# Fitting a Helical Minibinder to a PD-(D/E)XK Domain Protein

A surface that mixes exposed leucines with glutamines and charged side chains poses a chemical problem: a binder must cover the hydrocarbon without depriving nearby polar groups of partners. The target here, a bacterial PD-(D/E)XK endonuclease-like domain-containing protein, presented such a surface to a 70-residue minibinder.

Target sequence: MNFPPHVSPLIRLSQGYLNLLEACPRKFQHIYFDQLGSLPNIEQQDKQTWGSRFHLLMQQRELGLPVESFVEEDAQLQRWVTSLISAAPEILTSNPETFRQSEHCRTLNIDGYVLTVIYDLLIADNEKAQILDWKTYPKPKHQRLVAKDWQTRLYLYVLAETSDYLPEQISMTYWFVQSQPQPESLKFTYSATMHEQTKRDLTNLLKKLTDWLRRYQETGEDFPQVSATANLCHYCNFTVRCERSPEVTTATNREKLPNLAEIQEVSL

Starting binder: MYELTEEEREYLREFQRALRDFREEEGGRLSREERRRRAFEIYAQFYLEFRYYFRDSFGYLLDILRRYLR

Here is the predicted structure of the unmutated complex.
């Protein structure tokens, strides 16, 4: 089934956009369609985040290139790579019988959308497929929060839908490289039951998105806001645009003016 | 596959041109090992910028490098 013709001809959704849409549809509209939070004007600092640089070192290793000094100022990153290999040598050791690919991309067309995943490393043989993801931030305290994140759910789902592996043959493992004294992992197995639940949740979310897009384009109706009582807006960059600012933030510059009272009718 | 935007396609073409220019200007003077290393350095510069601006579609960049390295 096609998208409505007045919607953008290509709507691509990654796990980050699914998390955003689920958290606040109005914020999704602001970022995705109005492009209000797309690219920060940051002078190169975010381009050199530890996460992106660690991912590059792992890609370099997978290509058979020596992990080395083009990032010589990153001795910590190189130590993290060495520690990870020591902690999980069987996963990171090359095996000619096993398919291995870093930055492995898969897409799935569903309900008029293109869902995109990119696995930091996919390791697969005729028995199982393992998705690996490298995290350069600390391991979260609650596994349940990671399990609910669309990075986990969508990544497992797309692999099952785009391959011949049964859900029970698929797993995803996060590696937290900052953990001391050694990297820690968090592994999620998959199942047909989880696959069907993910399909239902994803389909329901995309159906809502389609309905909101239709109304947005046909009538100008904005996507729904989260409940004002949910306290989700106090850290949002769009509080003024959504009219969710506390009155304190409207410490109106006109009302705070040292101006003479005759300038304003009410003289406040 | 999914469709890339024209901006994304142009960025990938720019990367392909950078690899071609490197091969034509410098690559013949370097050992195979050093050529591969330098090609990866070019890729890394594009990867950091591409991932930052086009978060959903950067996997194609590494596919281009893989083909170049063969």
């Amino acid at each position: 089934m096609n998208f409505p013709p007045h919607v953008s001809p290509l709507i691509r959704l990654s796990q980050g956009y699914l998390n955003l849409l689920e958290a606040c549809p109005r914020k999704f509209q602001h970022i995705y369609f109005d492009q209000l939070g797309s690219l920060p004007n940051i002078e190169q600092q975010d381009k050199q985040t530890w996460g992106s640089r660690f991912h590059l070192l792992m890609q370099q290793r997978e290509l058979g290139l020596p992990v080395e000094s083009f990032v010589e100022e990153d001795a910590q990153l190189q130590r993290w790579v060495t520690s990870l290999i020591s902690a999980a040598p069987e996963i990171l050791t090359s095996n000619p019988e096993t398919f291995r690919q870093s930055e492995h991309c898969r897409t799935l067309n569903i309900d008029g959308y293109v869902l995109t995943v990119i696995y930091d490393l996919l390791i697969a043989d005729n028995e199982k497929a393992q998705i690996l993801d490298w995290k350069t931030y600390p391991k979260p305290k609650h596994q349940r929060l990671v399990a609910k994140d669309w990075q986990t759910r969508l990544y497992l789902y797309v692999l099952a839908e785009t391959s011949d592996y049964l859900p029970e043959q698929i797993s995803m493992t996060y590696w937290f490289v900052q953990s001391q004294p050694q990297p820690e992992s968090l592994k999620f197995t998959y199942s047909a039951t989880m696959h069907e639940q993910t399909k239902r949740d994803l389909t329901n979310l995309l159906k809502k998105l389609t309905d909101w897009l239709r109304r947005y384009q046909e009538t100008g109706e904005d996507f729904p806001q989260v409940s004002a009582t949910a306290n989700l807006c106090h850290y949002c960059n769009f509080t003024v645009r959504c009219e969710r600012s506390p009155e304190v933030t409207t410490a109106t510059n006109r009302e705070k003016l040292p101006n003479l009272a005759e300038i304003q009718e009410v003289s406040l | 596959m999914y469709e890339l935007t024209e901006e994304e396609r142009e960025y990938l073409r720019e990367f392909q041109r950078a690899l071609r220019d490197f091969r034509e200007e410098e690559g013949g003077r370097l050992s195979r090992e050093e050529r591969r290393r330098r090609a990866f350095e070019i890729y890394a510069q594009f990867y950091l910028e591409f991932r930052y601006y086009f978060r959903d579609s950067f996997g194609y960049l590494l596919d281009i490098l893989r083909r170049y390295l063969r």

All structures and outcomes below were computed from models of the interface, and none was measured. Each mutant carried replacements in the parent, meaning the best binder so far.

## The central helix and its flanks

The first mutant combined Leu62→Asp and Arg66→Leu in helix 3. Leu62 had rested against target Gln59, Ser102 and Glu103, while Arg66 had touched target Gln101 and hydrogen-bonded to the Ser102 backbone. The predicted verdict was a greatly impaired binder. No reliable pose emerged, perhaps because aspartate brought negative charge near target Glu103.

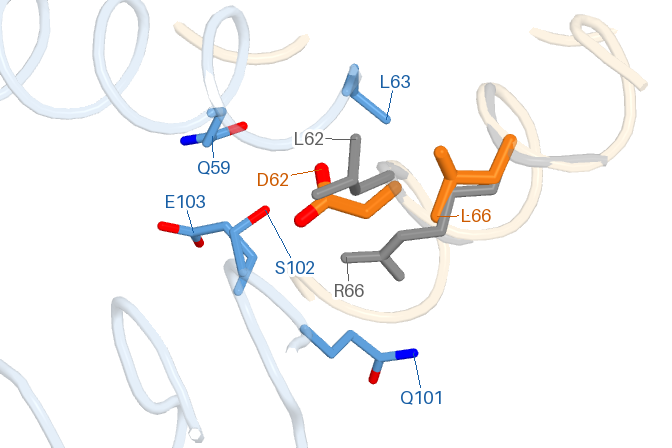
Leu62→Asp and Arg66→Leu overlaid on the parent's pose near target Gln59, Gln101 and Glu103, with old side chains gray, new ones orange and target residues blue. In every panel, a dashed line is a polar contact in that particular model; the text follows the consensus of the predictions, so the two can differ.

In helix 2, Arg36→Asn accompanied Phe40→Tyr. Arg36 had touched target Leu65, and Phe40 had nestled among target Leu56, Gln59, Gln60, Leu63, Leu65 and Phe70. Against the parent, this mutant was predicted to lose heavily on binding. Its placement was uncertain; burying a hydroxyl among leucines may have been costly.

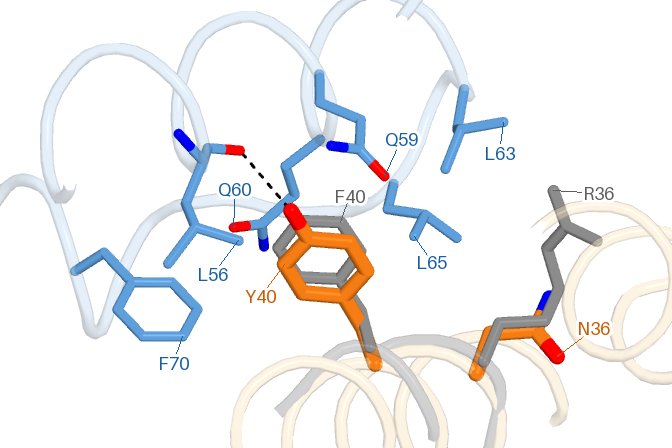
Phe40→Tyr and Arg36→Asn beside target Leu56, Leu63 and Leu65.

Phe40→Gln changed the same ring, together with Glu8→Ala in helix 1, where glutamate had formed a salt bridge to target Arg12. With both introduced, the modelled complex was far weaker. It had no dependable geometry, plausibly because an ion pair and aromatic packing were removed together.

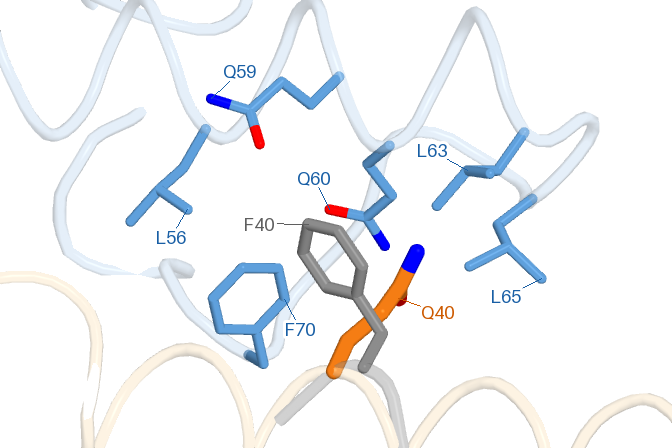
Phe40→Gln overlaid on the parent's pose among target Leu56, Leu63 and Phe70.

Glu3→Ser altered a loop residue that had grazed target Leu10 and Arg12. Its companion, Tyr47→Arg in helix 2, replaced a ring that had contacted target Leu56 and Glu103 and hydrogen-bonded to Gln59. The computed verdict was a severely impaired binder. No convincing arrangement was found, and flexible arginine may have substituted poorly for the flat ring.

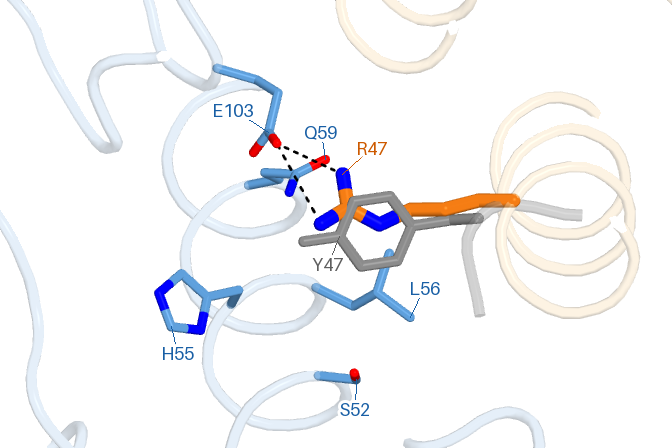
Tyr47→Arg near target Leu56, Gln59 and Glu103.

Arg37→Phe in helix 2 was paired with Phe58→Trp in helix 3. Arg37 had formed a salt bridge with target Glu68, and Phe58 had lain against target Glu103 and Ile118. Predicted binding fell far below the parent's. The binder could not be placed reliably, possibly reflecting the bulkier indole or a poor fit for a ring at position 37.

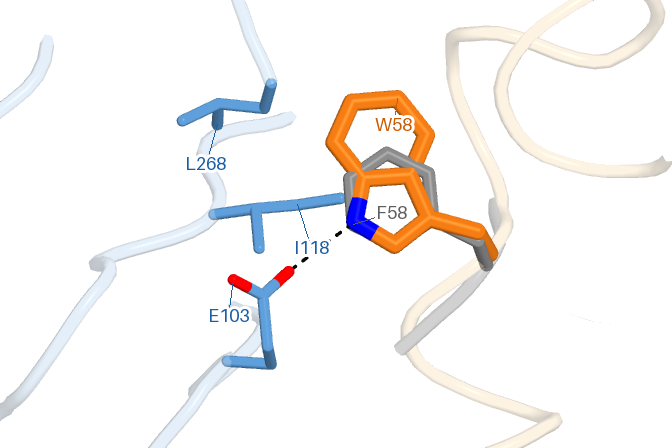
Phe58→Trp beside target Glu103 and Ile118.

Phe58→Asp came with Tyr2→Trp, in the loop where tyrosine had touched target Arg12, Thr107, Val114 and Thr116. When these were introduced, the predicted complex was weaker. Trp2 made no lasting contact, and Asp58 sat near target Glu103, suggesting both lost packing and charge repulsion.

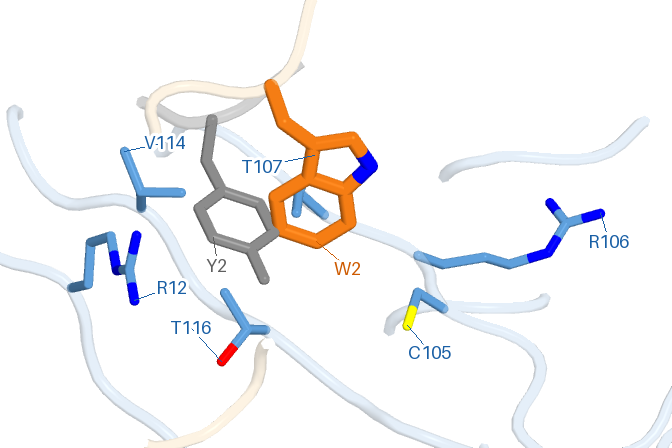
Tyr2→Trp near target Arg12, Thr107, Val114 and Thr116.

Tyr53→Met changed a helix 2 residue that had brushed target Lys47, while Arg66→Glu reversed the charge beside target Gln101 and Ser102. The prediction was a roughly equivalent binder, and the parent was retained. Met53 had no persistent partner, and Glu66 leaned on target Leu63, which may have offset the lost hydrogen bond.

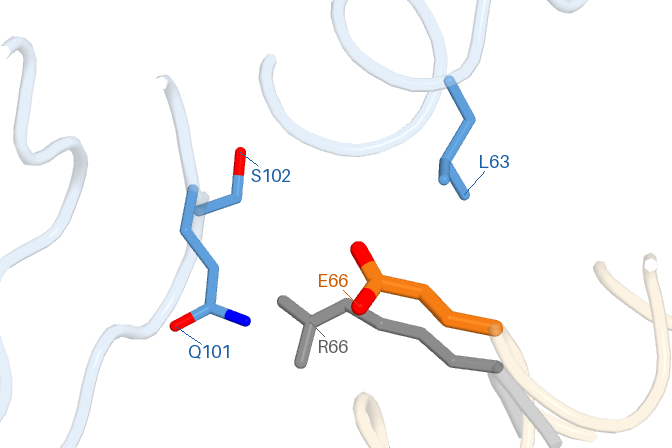
Arg66→Glu with target Leu63, Gln101 and Ser102.

Glu8→Val and Phe40→Trp replaced the partner of target Arg12 and the ring amid the target's leucines. Against the parent, the pair was expected to lose badly on binding. No trustworthy pose resulted. Tyrosine, glutamine and tryptophan had now all fared poorly at position 40, suggesting a site suited to phenylalanine's size and nonpolarity, although none was tested alone.

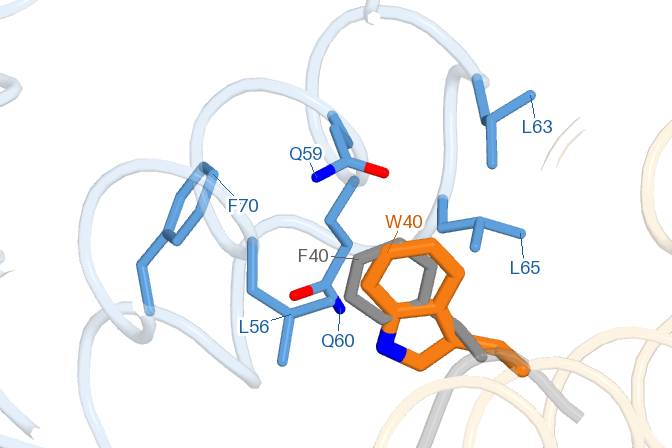
Phe40→Trp among target Leu56, Leu63, Leu65 and Phe70.

## The leucine patch and the neighbouring strands

Arg37→Val replaced the salt-bridge partner of target Glu68, and Glu41→Asp shortened a helix 2 residue with no regular contact. With both introduced, the modelled complex was tighter, and this mutant became the parent. Val37 met target Pro66, while Asp41 remained free.

The binder also shifted. Its Arg51 gained a salt bridge to target Glu103 and packing against Ile118, and its Arg55 reached target Ser14. In exchange, binder Tyr43 and Leu48 left target Leu56, and binder Leu62 left target Ser102. Compact valine against proline may have allowed better seating, but neither replacement was isolated.

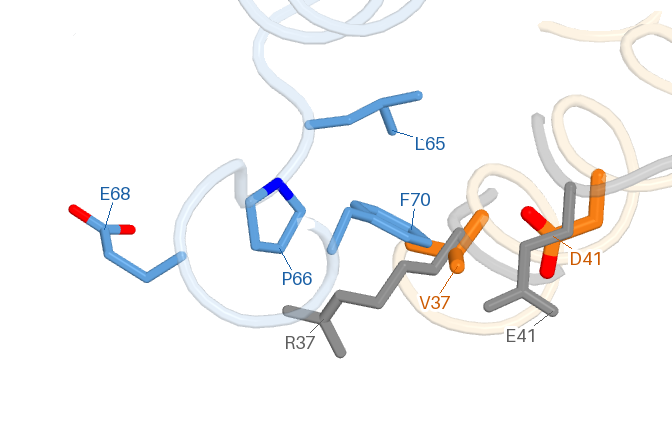
Arg37→Val and Glu41→Asp near target Pro66 and Glu68.

Phe40→Lys and Tyr53→His followed. Phe40 had still occupied the leucine patch, whereas Tyr53 had only skimmed target Leu39. The predicted verdict was a greatly impaired binder. Its position was unresolved, consistent with the cost of burying a charge among leucines.

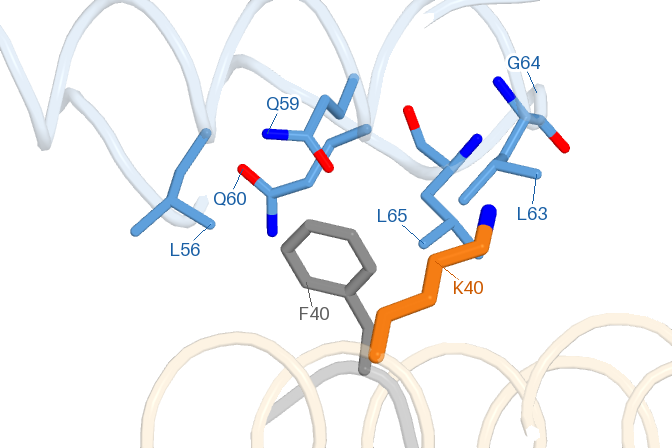
Phe40→Lys overlaid on the parent's pose beside target Leu56, Leu63 and Leu65.

Ala44→Val enlarged a helix 2 contact with target Leu56. Alongside it, Arg55→Lys changed a helix 3 residue that had touched target Ser14 and Ile118 and hydrogen-bonded to Gln15 and the Thr116 backbone. The mutant was predicted to trail the parent by a wide margin. No reliable pose emerged; valine may have crowded the target, and lysine cannot reproduce arginine's spread of hydrogen bonds.

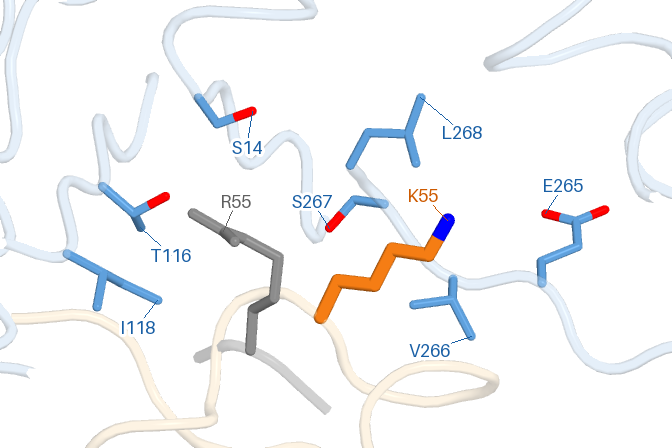
Arg55→Lys near target Ser14, Thr116 and Ile118.

Arg36→Phe and Arg66→Thr replaced arginines that had touched target Leu65 and Gln101 and bonded to the target backbone at Leu63 and Ser102, respectively. With these introduced, the computed complex was much weaker. Its geometry was uncertain. Since position 66 had earlier accepted glutamate, losing that arginine seemed an incomplete explanation.

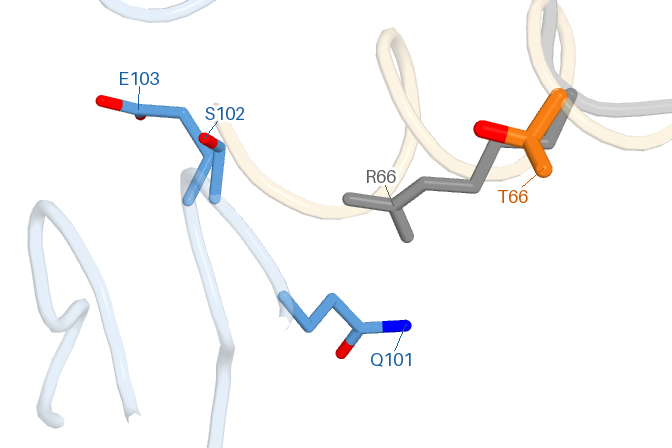
Arg66→Thr beside target Gln101, Ser102 and Glu103.

Asp41→Glu restored the original residue at a noncontacting position, while Arg55→Leu replaced the hydrogen-bond donor to target Gln15 and Thr116. The modelled verdict was an impaired binder. Leu55 packed against target Thr116 and Ile118, and binder Phe58 lost touch with target Cys105. Hydrophobic contact apparently did not repay the missing hydrogen bonds.

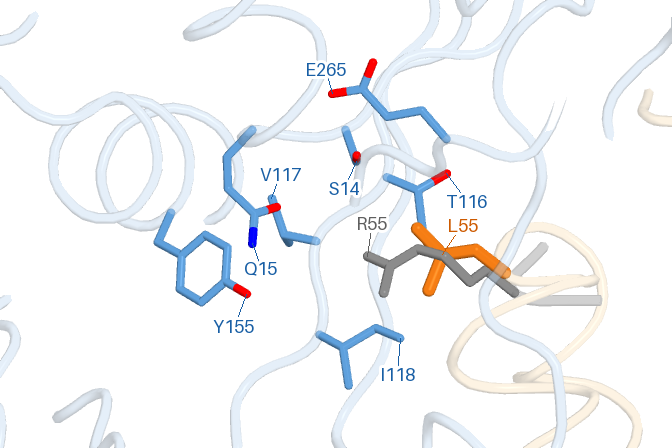
Arg55→Leu near target Gln15, Thr116 and Ile118.

In helix 3, Gly59→Arg and Leu69→Phe enlarged residues that had grazed target Cys105 and rested on target Leu63, respectively. Against the parent, they were predicted to lose heavily on binding. Arg59 packed against target Cys105 and Phe69 against Leu63 and Leu65, and binder Tyr2 and Leu48 also gained contacts. However, binder Arg51 left target Ile118, and binder Arg55 left target Ser14 and Gln15. The added bulk may have displaced more valuable interactions.

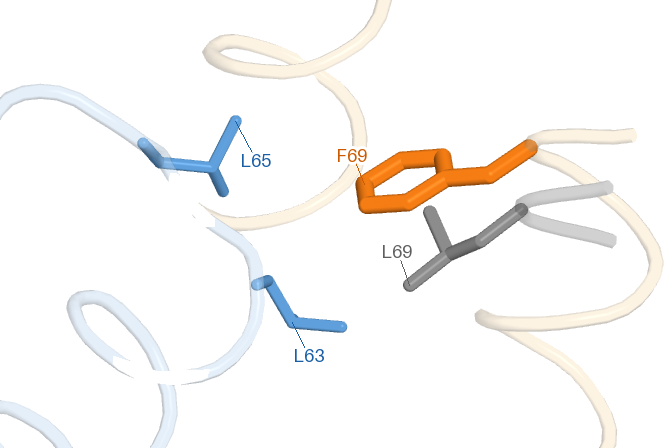
Leu69→Phe beside target Leu63 and Leu65.

## The middle and end of helix 2

Ala44→Leu changed the small residue facing target Leu56, and Arg51→Met replaced the partner of target Glu103 and Ile118. When both were introduced, the predicted complex was far weaker. No dependable placement was found. Crowding at position 44 would fit both valine and leucine, though the lost salt bridge was equally plausible here.

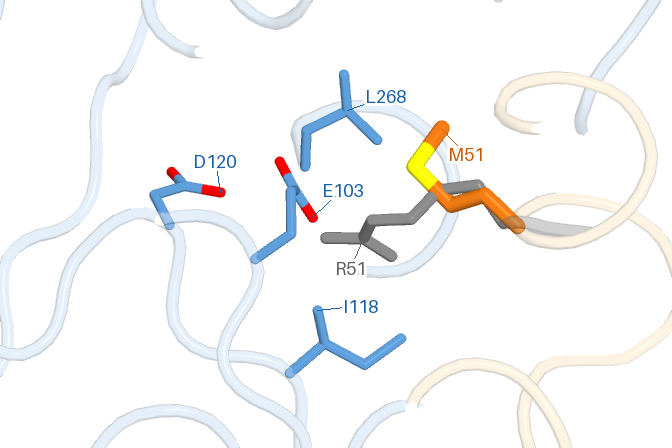
Arg51→Met overlaid on the parent's pose near target Glu103, Ile118 and Asp120.

Leu48→Glu and Tyr53→Asn replaced residues in glancing contact with target Ser52 and Leu39, respectively. The computed verdict was an improved binder, which became the parent. Glu48 packed against target Ser52 and hydrogen-bonded to it, binder Tyr47 also reached that serine, and Asn53 made no lasting contact. A carboxylate probably suited the hydroxyl better than leucine had, although Asn53 may have contributed.

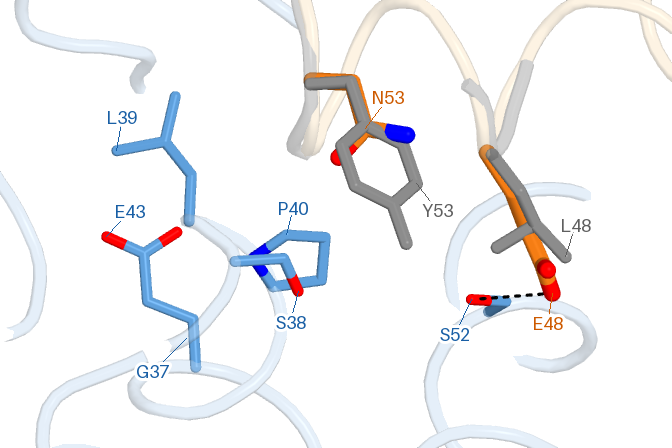
Leu48→Glu and Tyr53→Asn with target Leu39, Glu43 and Ser52.

Tyr43→Phe was combined with Glu48→Asp. Tyr43 had touched target Leu56 and Gln59, hydrogen-bonding to the latter, while Glu48 had engaged target Ser52. Predicted binding fell far short of the parent's. Phe43 retained only target Leu56, and Asp48 kept its hydrogen bond but lost its packing. The missing hydroxyl, the shorter reach or both were probably responsible.

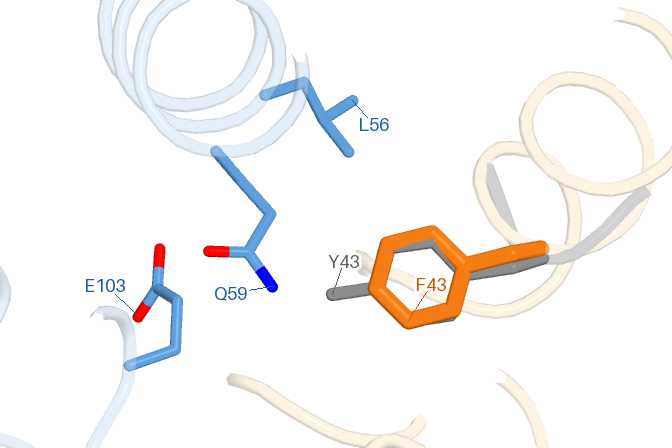
Tyr43→Phe near target Leu56, Gln59 and Glu103.

## The interface as a whole

The best design carried Arg37→Val, Glu41→Asp, Leu48→Glu and Tyr53→Asn. It was predicted to bind far better than the start, with a confidently modelled interface.

Final binder: MYELTEEEREYLREFQRALRDFREEEGGRLSREERRVRAFDIYAQFYEEFRYNFRDSFGYLLDILRRYLR

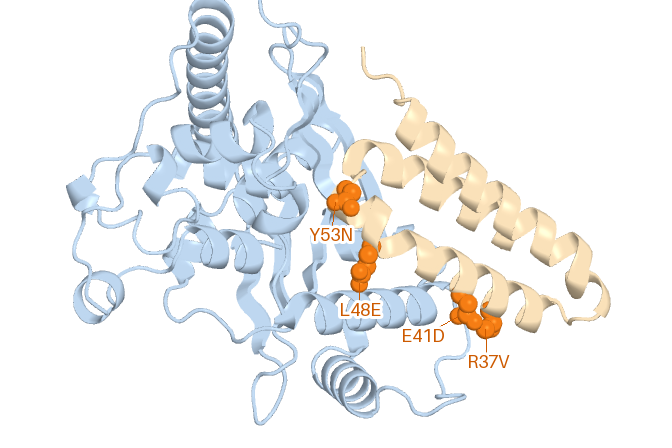
The final complex, with the target pale blue, the binder pale orange and side chains differing from the start as orange spheres.

Because replacements came in pairs, preferences at single positions remained inferences. On the target's leucine patch, the predictions favored binder Phe40 and a small Ala44, with compact Val37 against target Pro66. Beside these, they favored side chains that both pack and hydrogen-bond: Tyr43 with target Gln59, Tyr47 with target Leu56 and Glu103, and Glu48 with target Ser52.

Along the target's strands, the favored binder kept Arg51 paired with target Glu103, Arg55 bonded to target Gln15, Glu43 and Thr116, nonpolar Phe58 and Leu62 for packing, and Tyr2, Glu8 and Asp56 around target Arg12. Binder position 53 appeared more permissive. The predictions disfavored polarity or extra bulk at position 40, larger residues at 44, acids at 58 or 62 near target Glu103, and new packing gained at the expense of established hydrogen bonds.